# Designing a minibinder against an Aspergillaceae N-acetyltransferase domain protein

The target, an N-acetyltransferase domain-containing protein from Aspergillaceae: MTPDLAVPLEIKYADESDLSALVGIEIRSFPSSNYMRSTYKGCDSLAVHTFKTVSSHEYFAKSECHILAGVDSEAGDIIAYSRWHIPAIYEYERAVDISLSKDAQAQLRNMWAYAPNLNKGTYTFYEEMIKRSRNTHLKETDIGSSPHFVTLR

The starting 88-residue minibinder: SAREQIIKFMKNFFREVLEVILNPDLDDEEIRKEIKEIVKEHRKKGKGFAYGYFPFAPSEKNAKVIIIDFSDFDDFDDFFDFFDDFFD

Modelled complex:
């Protein structure tokens, strides 16, 4: 029996209005990381939060990216999230059209303006490292010919 | 359907991890051990199709991030150590 002390949890897909809260969780989770210090050294905390919220719309809009929020159902606030990359062959439920609000689209097109002192070099380096790690473990050839999904229960 | 099974897997796995992290009776070593067991139990189901990223910060003192890759890693601790070093 494992329910002796469980926060009453609801798991839901995040929507666009949740992204600022998710960014807040991410920032609090990495207060001193090398990534945060090297990339955002010249940025104040509001700029970091705003930039990351704006840039996260790109992940939110992608059909292969699934963002789930863990909600404390008593308090009604989001306390955790998970971000999943699932190859397109498995058909994503997020056919919410990738259609961002007009304001979000405009902000994303001009995202660098929200953190003008951001170190773009280290930002790009870390983004490439994450992408390379994912590609090492989720190969497209496995996607097209793999029966992995059939064995799930 | 295949889609429904993937969604159910993601939600179930996320819930199981959060219930361990939120358990006040577990210290950090016990939490890592329990999460290793959860990953082992689900790895067959998740191998080859998903990469998860799990920021968790219910309070300033309990902020954590767990990064889980369901691919060919043989040792769960090595995977976390790799990403902890990279992000720290």
């Amino acid at each position: 029996m494992t329910p002796d002390l469980a926060v009453p949890l609801e798991i839901k897909y995040a929507d666009e209005s949740d992204l600022s809260a998710l960014v807040g969780i991410e920032i609090r989770s990495f207060p001193s990381s090398n990534y945060m210090r090297s990339t955002y050294k010249g940025c104040d905390s509001l700029a970091v939060h705003t930039f990351k919220t704006v840039s996260s719309h790109e992940y939110f809009a992608k059909s292969e990216c699934h963002i789930l929020a863990g909600v404390d159902s008593e308090a009604g606030d989001i306390i955790a999230y998970s971000r999943w990359h699932i190859p397109a062959i498995y058909e994503y439920e997020r056919a919410v059209d990738i259609s961002l609000s007009k304001d979000a689209q405009a902000q994303l097109r001009n995202m660098w303006a929200y953190a003008p002192n951001l170190n773009k070099g280290t930002y790009t380096f870390y983004e490439e490292m994450i992408k390379r790690s994912r590609n090492t473990h989720l190969k497209e050839t496995d996607i097209g010919s793999s029966p992995h999904f059939v064995t799930l229960r | 359907s295949a889609r429904e099974q993937i969604i159910k897997f993601m939600k179930n796995f996320f819930r199981e991890v959060l219930e361990v992290i939120l358990n006040p009776d577990l210290d950090d070593e016990e939490i890592r051990k329990e999460i290793k067991e959860i990953v082992k139990e689900h790895r067959k189901k998740g191998k080859g199709f998903a990469y998860g990223y799990f920021p968790f910060a219910p309070s300033e003192k309990n902020a954590k991030v767990i990064i889980i890759d369901f691919s060919d890693f043989d040792d769960f601790d090595d995977f976390f150590d790799f990403f902890d070093d990279f992000f720290d």

The site centred on the target's β-sheet. Binder strand 1 paired with the target strand running from Y81 to H85, while binder helix 1 lay across a hydrophobic face including target L9, I11, L68 and W84. Binder strand 2 and helix 3 reached flanking surfaces around target F30 and M129.

All structures and binding outcomes here were computed, not measured. Each mutant was compared with the parent sequence, meaning the best design up to that point. Substitutions always refer to the binder.

## Helix 1 and the rim of the site

The complex bearing L22→M in helix 1 and K47→Y in a loop was predicted to be about as tight as the parent's. Methionine kept leucine's contacts with target V7 and L9 but lost I79. The lysine had only grazed target H148, and tyrosine found no lasting partner.

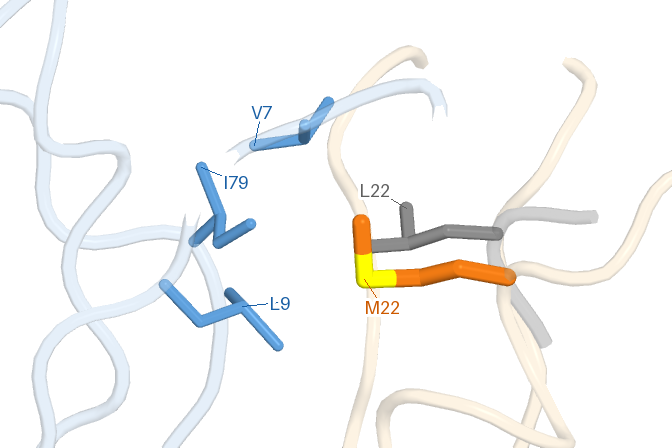
L22→M beside target V7, L9 and I79, with the old side chain gray, the new one orange and target residues blue. Throughout, dashed lines are the polar contacts of just the one model drawn; the text counts only contacts that most of the models share.

In the R3→W, K47→I mutant, modelled recognition of the target roughly equalled the parent's. Early in helix 1, tryptophan kept arginine's contact with target E93 and added H66, Y92 and R94, while the isoleucine stayed clear. The broader contact brought no evident benefit, perhaps because binder F86 also left target M129.

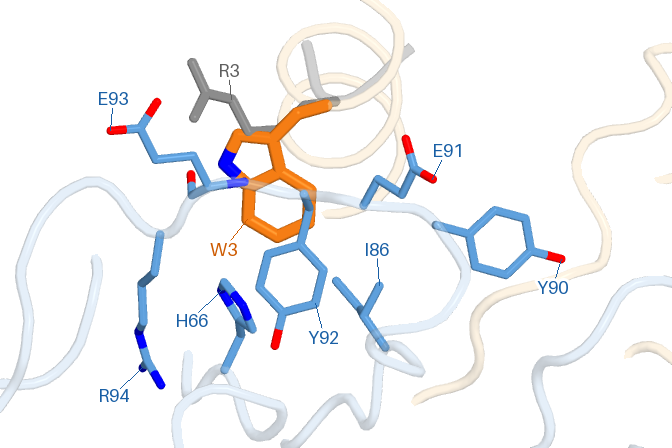
R3→W with target H66, Y92, E93 and R94.

## The strand pairing and its flanks

For F54→H in strand 1 with F70→H in a loop, computed binding was essentially unaltered. Both phenylalanines had rested on target W84, and neither of the more polar histidines held a contact. The binder shifted, and new interactions, including a backbone hydrogen bond from its G48 to target I143, may have compensated.

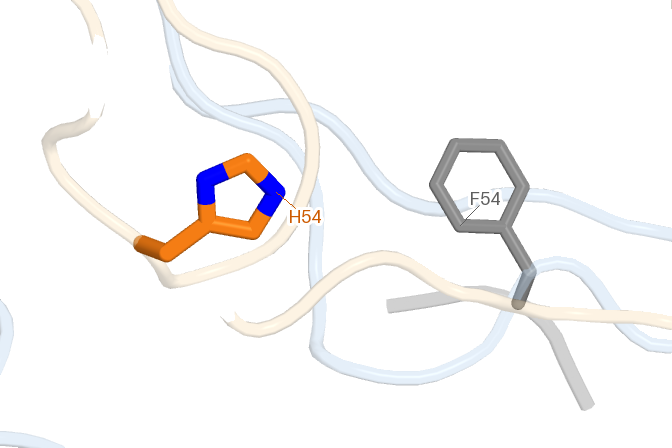
F54→H, with the old binder laid onto the new pose and no target residue close enough to draw.

With K47→R, Y53→W and F83→Y, the complex was likely no tighter or looser. Y53, in strand 1, had hydrogen-bonded to target E26, packed against F30, Y81 and R83, and paired with the R83 backbone. In a shifted pose, tryptophan instead met target I130 and the P147 backbone. Neither the arginine nor the helix 3 tyrosine engaged the target steadily.

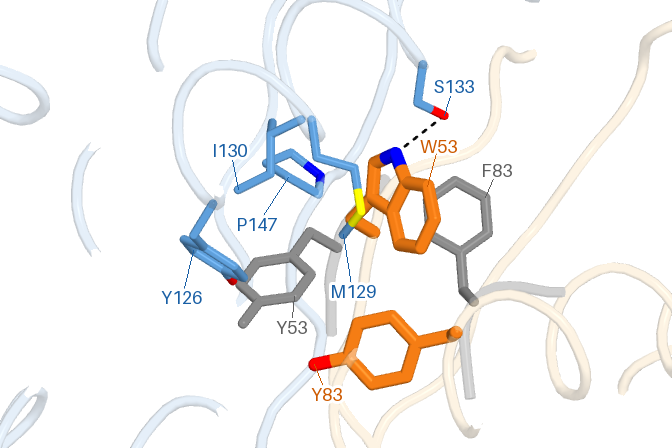
Y53→W and F83→Y near target M129, I130, S133 and P147, with the old binder laid onto the new pose.

The Q5→E, F86→V, D88→E mutant was expected to recognize the target much as the parent did. F86, in helix 3, had lain against target F125, Y126 and M129, whereas the smaller valine only brushed F30. Neither glutamate, one near each end of the binder, made steady contact. The lost aromatic packing seemed dispensable here.

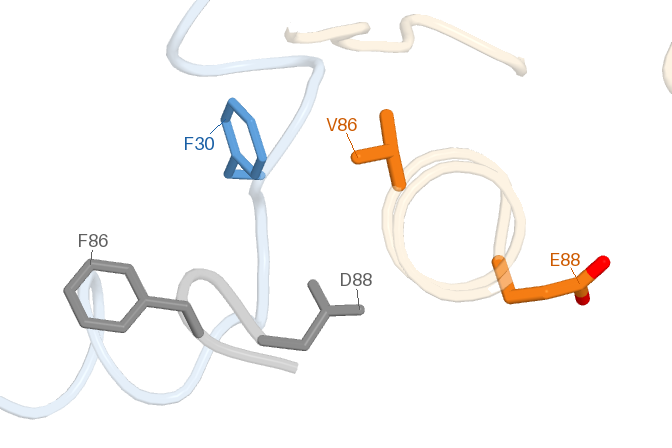
F86→V and D88→E with target F30, the old binder laid onto the new pose.

A57→L with S71→F, both in loops, left computed binding about the same. Leucine kept alanine's contact with target I25 and exchanged R28 for I79. Phenylalanine gave up serine's hydrogen bond to target H137 and found no replacement, so the added bulk bought little.

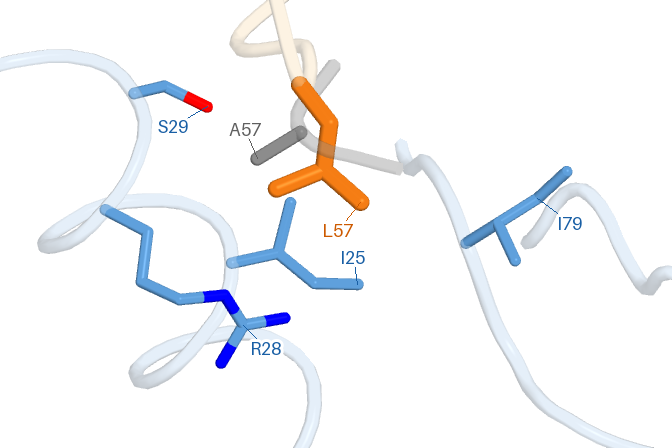
A57→L among target I25, R28, S29 and I79.

The complex carrying Q5→E, Y53→F and D88→N was predicted to match the parent's. Lacking the hydroxyl, residue 53 could not bond to target E26, and in a shifted pose it lay against L152 and R153. The terminal asparagine made a backbone hydrogen bond with target R37, and residue 5 remained uninvolved. The starting sequence thus had not appeared to depend on tyrosine at 53.

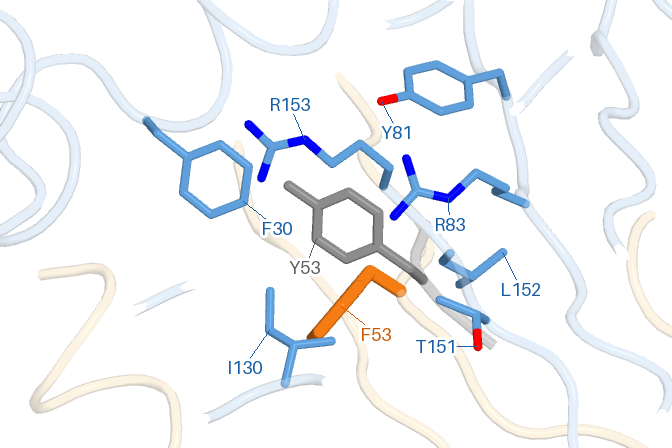
Y53→F with target F30, Y81, R83, L152 and R153.

In the M10→L, P55→F mutant, predicted recognition improved. Leucine, in helix 1, kept methionine's contacts with target H66, W84 and I86 and added L68. In strand 1, phenylalanine preserved the backbone bond and packing with target Y81 while reaching E26 and F30. Fuller hydrophobic packing plausibly outweighed the loss of binder Y53's bond to E26, although neither substitution was tested alone. This became the parent sequence.

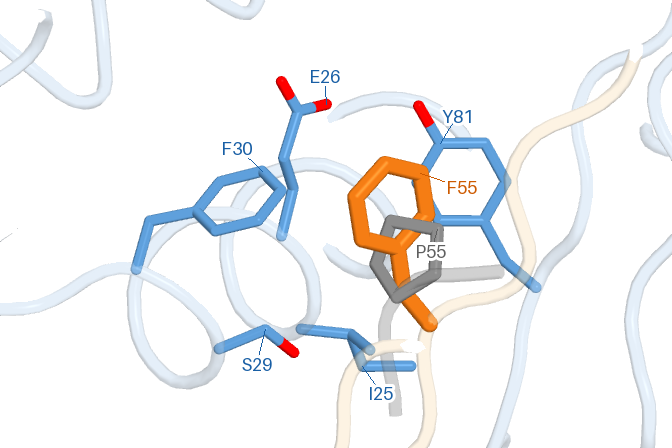
P55→F with target E26, F30 and Y81.

## The loops and the hydrophobic face

Computed binding for A57→L with A63→V was little changed. In the new parent, A57 touched target I25 and made backbone hydrogen bonds with R28 and I79; leucine only packed against I79. Valine lost alanine's faint contact with target R28 and S29. Enlarging residue 57 had again brought no gain.

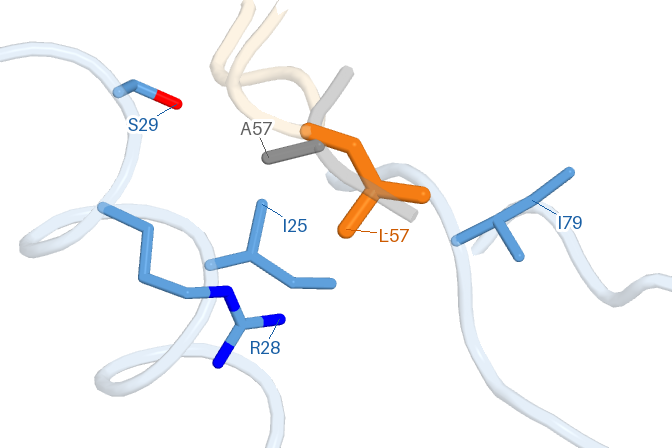
A57→L near target I25, R28 and I79.

With R43→K, K64→L and D77→G, the complex was likely as tight as before. The helix 2 arginine had rested on target H148, the strand 2 lysine had skimmed S29, and the helix 3 aspartate had no steady partner. None of the replacements held a contact, suggesting that these positions were peripheral.

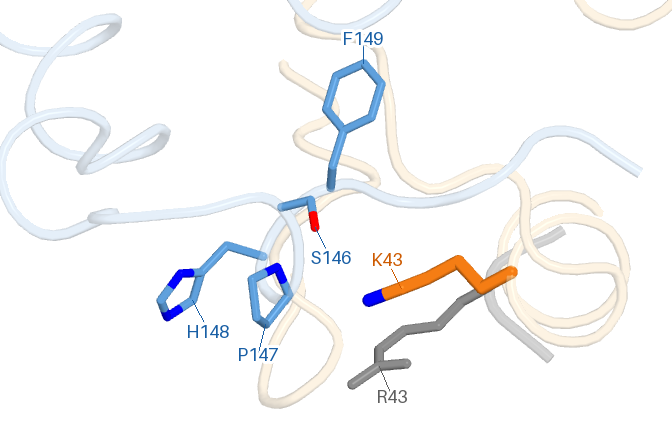
R43→K near target P147, H148 and F149.

Modelled recognition by the L18→V, E60→G mutant was on a par with the parent's. The shorter valine in helix 1 still reached target L9 and A80. Glycine removed the loop glutamate's contact with target R28 at no apparent net cost.

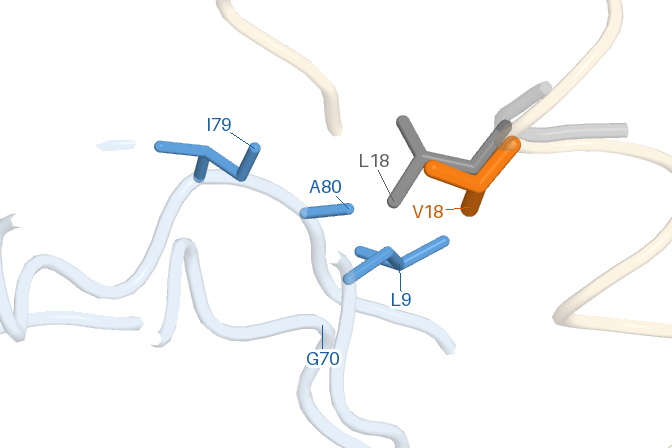
L18→V with target L9 and A80.

For F14→L, L22→M and I35→W, computed binding was weaker. F14 had spread from helix 1 across target I11, L68, A69, G70, A80 and Y81; leucine reached only I11, L68 and S82. Methionine kept target V7 and added I79, and residue 35, in helix 2, stayed off the interface. Losing the broad ring was the likeliest cause, though the tryptophan might also have disturbed the binder's fold.

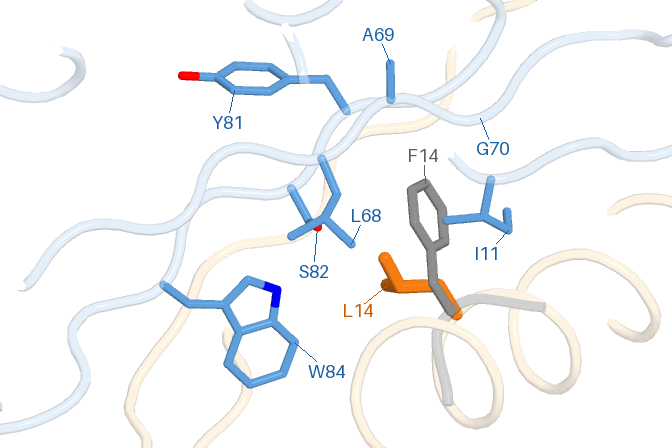
F14→L over target I11, L68, G70, Y81 and S82.

## Around target R134

The complex bearing F49→D and I67→Y was predicted to be tighter. The loop phenylalanine had packed on target I86 and Y90; aspartate touched P87 and made backbone hydrogen bonds with Y90 and R134. In strand 2, tyrosine hydrogen-bonded to target R134, where isoleucine had been idle, and binder D69 gained a salt bridge to the same arginine. This polar network probably suited the charged guanidinium group, and the pair was carried forward.

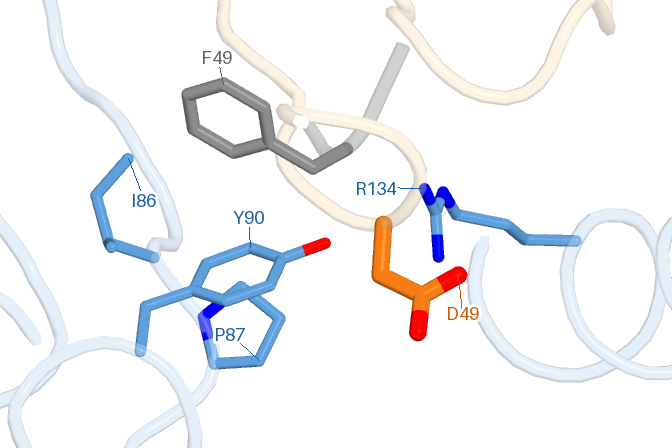
F49→D with target I86, P87, Y90 and R134.

In the Y51→V, Y67→W, D88→P mutant, predicted recognition was poorer. Valine kept strand 1's backbone bond to target H85 but traded packing on H85 and R134 for L138. Tryptophan lost the hydrogen bond to R134 and merely grazed S133, while the terminal proline met target S33. Binder D49 also let go of R134, so the unravelling of that network was a reasonable explanation.

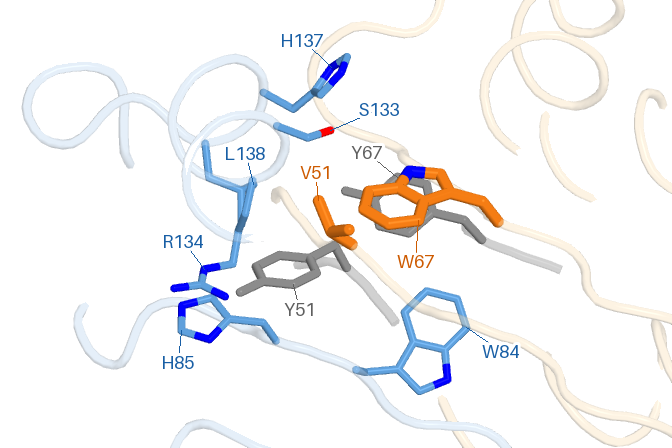
Y51→V and Y67→W near target H85, S133, R134 and L138.

## Helix 1 and the neighbouring strands

I7→V with V65→I left computed binding practically unaltered. Residue 7, in helix 1, still touched target Y13, and residue 65, in strand 2, still touched S29 and F30. Both spots seemed indifferent to one methyl group more or less.

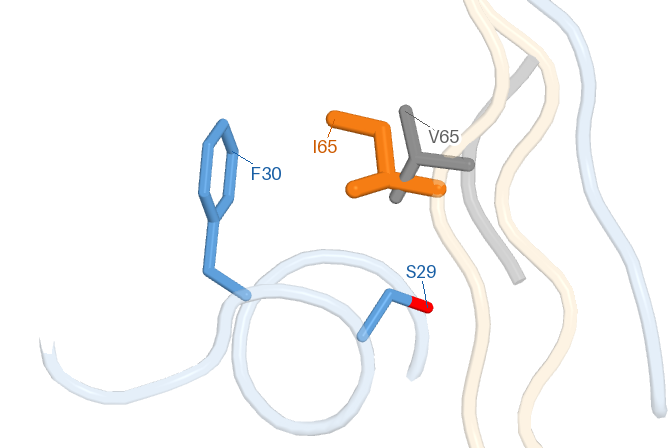
V65→I with target S29 and F30.

With I6→R and F83→W, the complex was likely looser. Arginine kept helix 1 against target I86 and Y90, adding a hydrogen bond to the Y90 backbone and a salt bridge to E91. Tryptophan retained target I130 but lost Y126 and M129. As the pose shifted, binder R3 and G48 lost hydrogen bonds to target S63 and Y90, respectively. These losses may have outweighed the new ion pair, but the contacts did not single out either substitution.

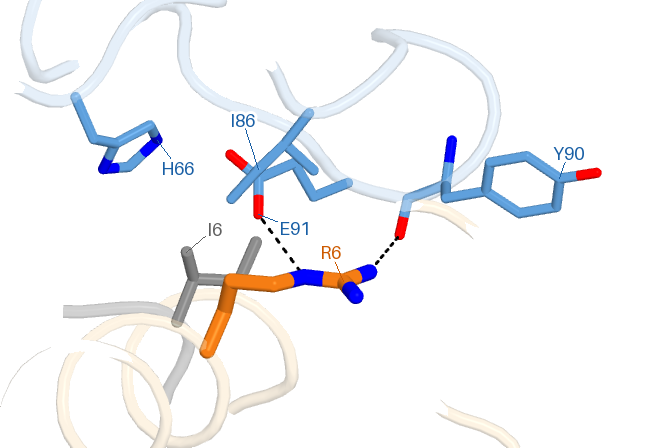
I6→R with target I86, Y90 and E91.

In the R15→K, F54→I, D85→E mutant, modelled recognition improved. Lysine, in helix 1, exchanged arginine's hydrogen bond to the target L9 backbone for packing on L9, and kept I11. Residue 54 moved from target A80 to W84, and residue 85, in helix 3, lost a faint contact with N34. Isoleucine's β-branching suits a strand and may have helped, but the contacts did not clearly explain the gain. All three substitutions were kept.

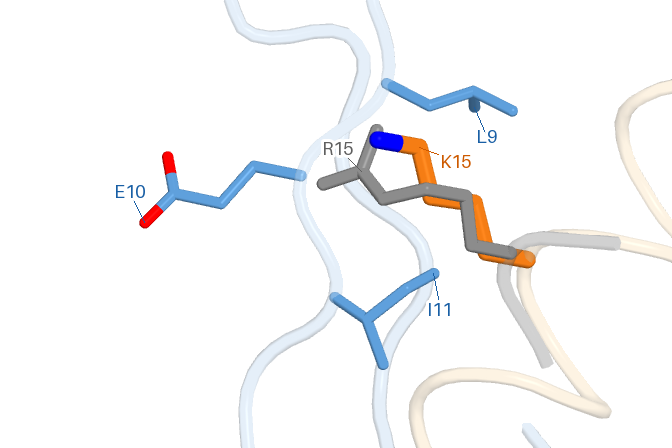
R15→K with target L9, E10 and I11.

## What the target wants from a binder

The best design combined M10→L, R15→K, F49→D, F54→I, P55→F, I67→Y and D85→E. It was predicted to bind far better than the starting design, with a confidently modelled interface.

Its sequence: SAREQIIKFLKNFFKEVLEVILNPDLDDEEIRKEIKEIVKEHRKKGKGDAYGYIFFAPSEKNAKVIYIDFSDFDDFDDFFDFFDEFFD

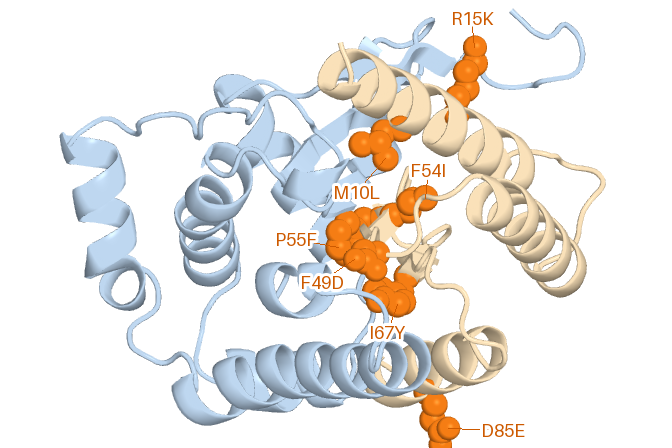
The whole final complex, with the target pale blue, the binder pale orange and side chains that differ from the start as orange spheres.

The predictions favor a binder strand whose residues 51, 53 and 55 pair through the backbone with target H85, R83 and Y81, with an aromatic ring at 55 reaching F30 and isoleucine at 54 against W84. Helix 1 should cover the hydrophobic face with aliphatic residues at 6, 10 and 18 and a broad phenylalanine at 14. Around target R134, they favor polar partners: binder D49, Y67 and D69, with Y51 packed alongside.

Since substitutions came in groups, these preferences remain inferences. The predictions argue against shrinking binder F14, stripping R134 of its partners, or combining arginine at 6 with tryptophan at 83. Extra bulk at binder positions 3, 47 and 57 brought no computed advantage.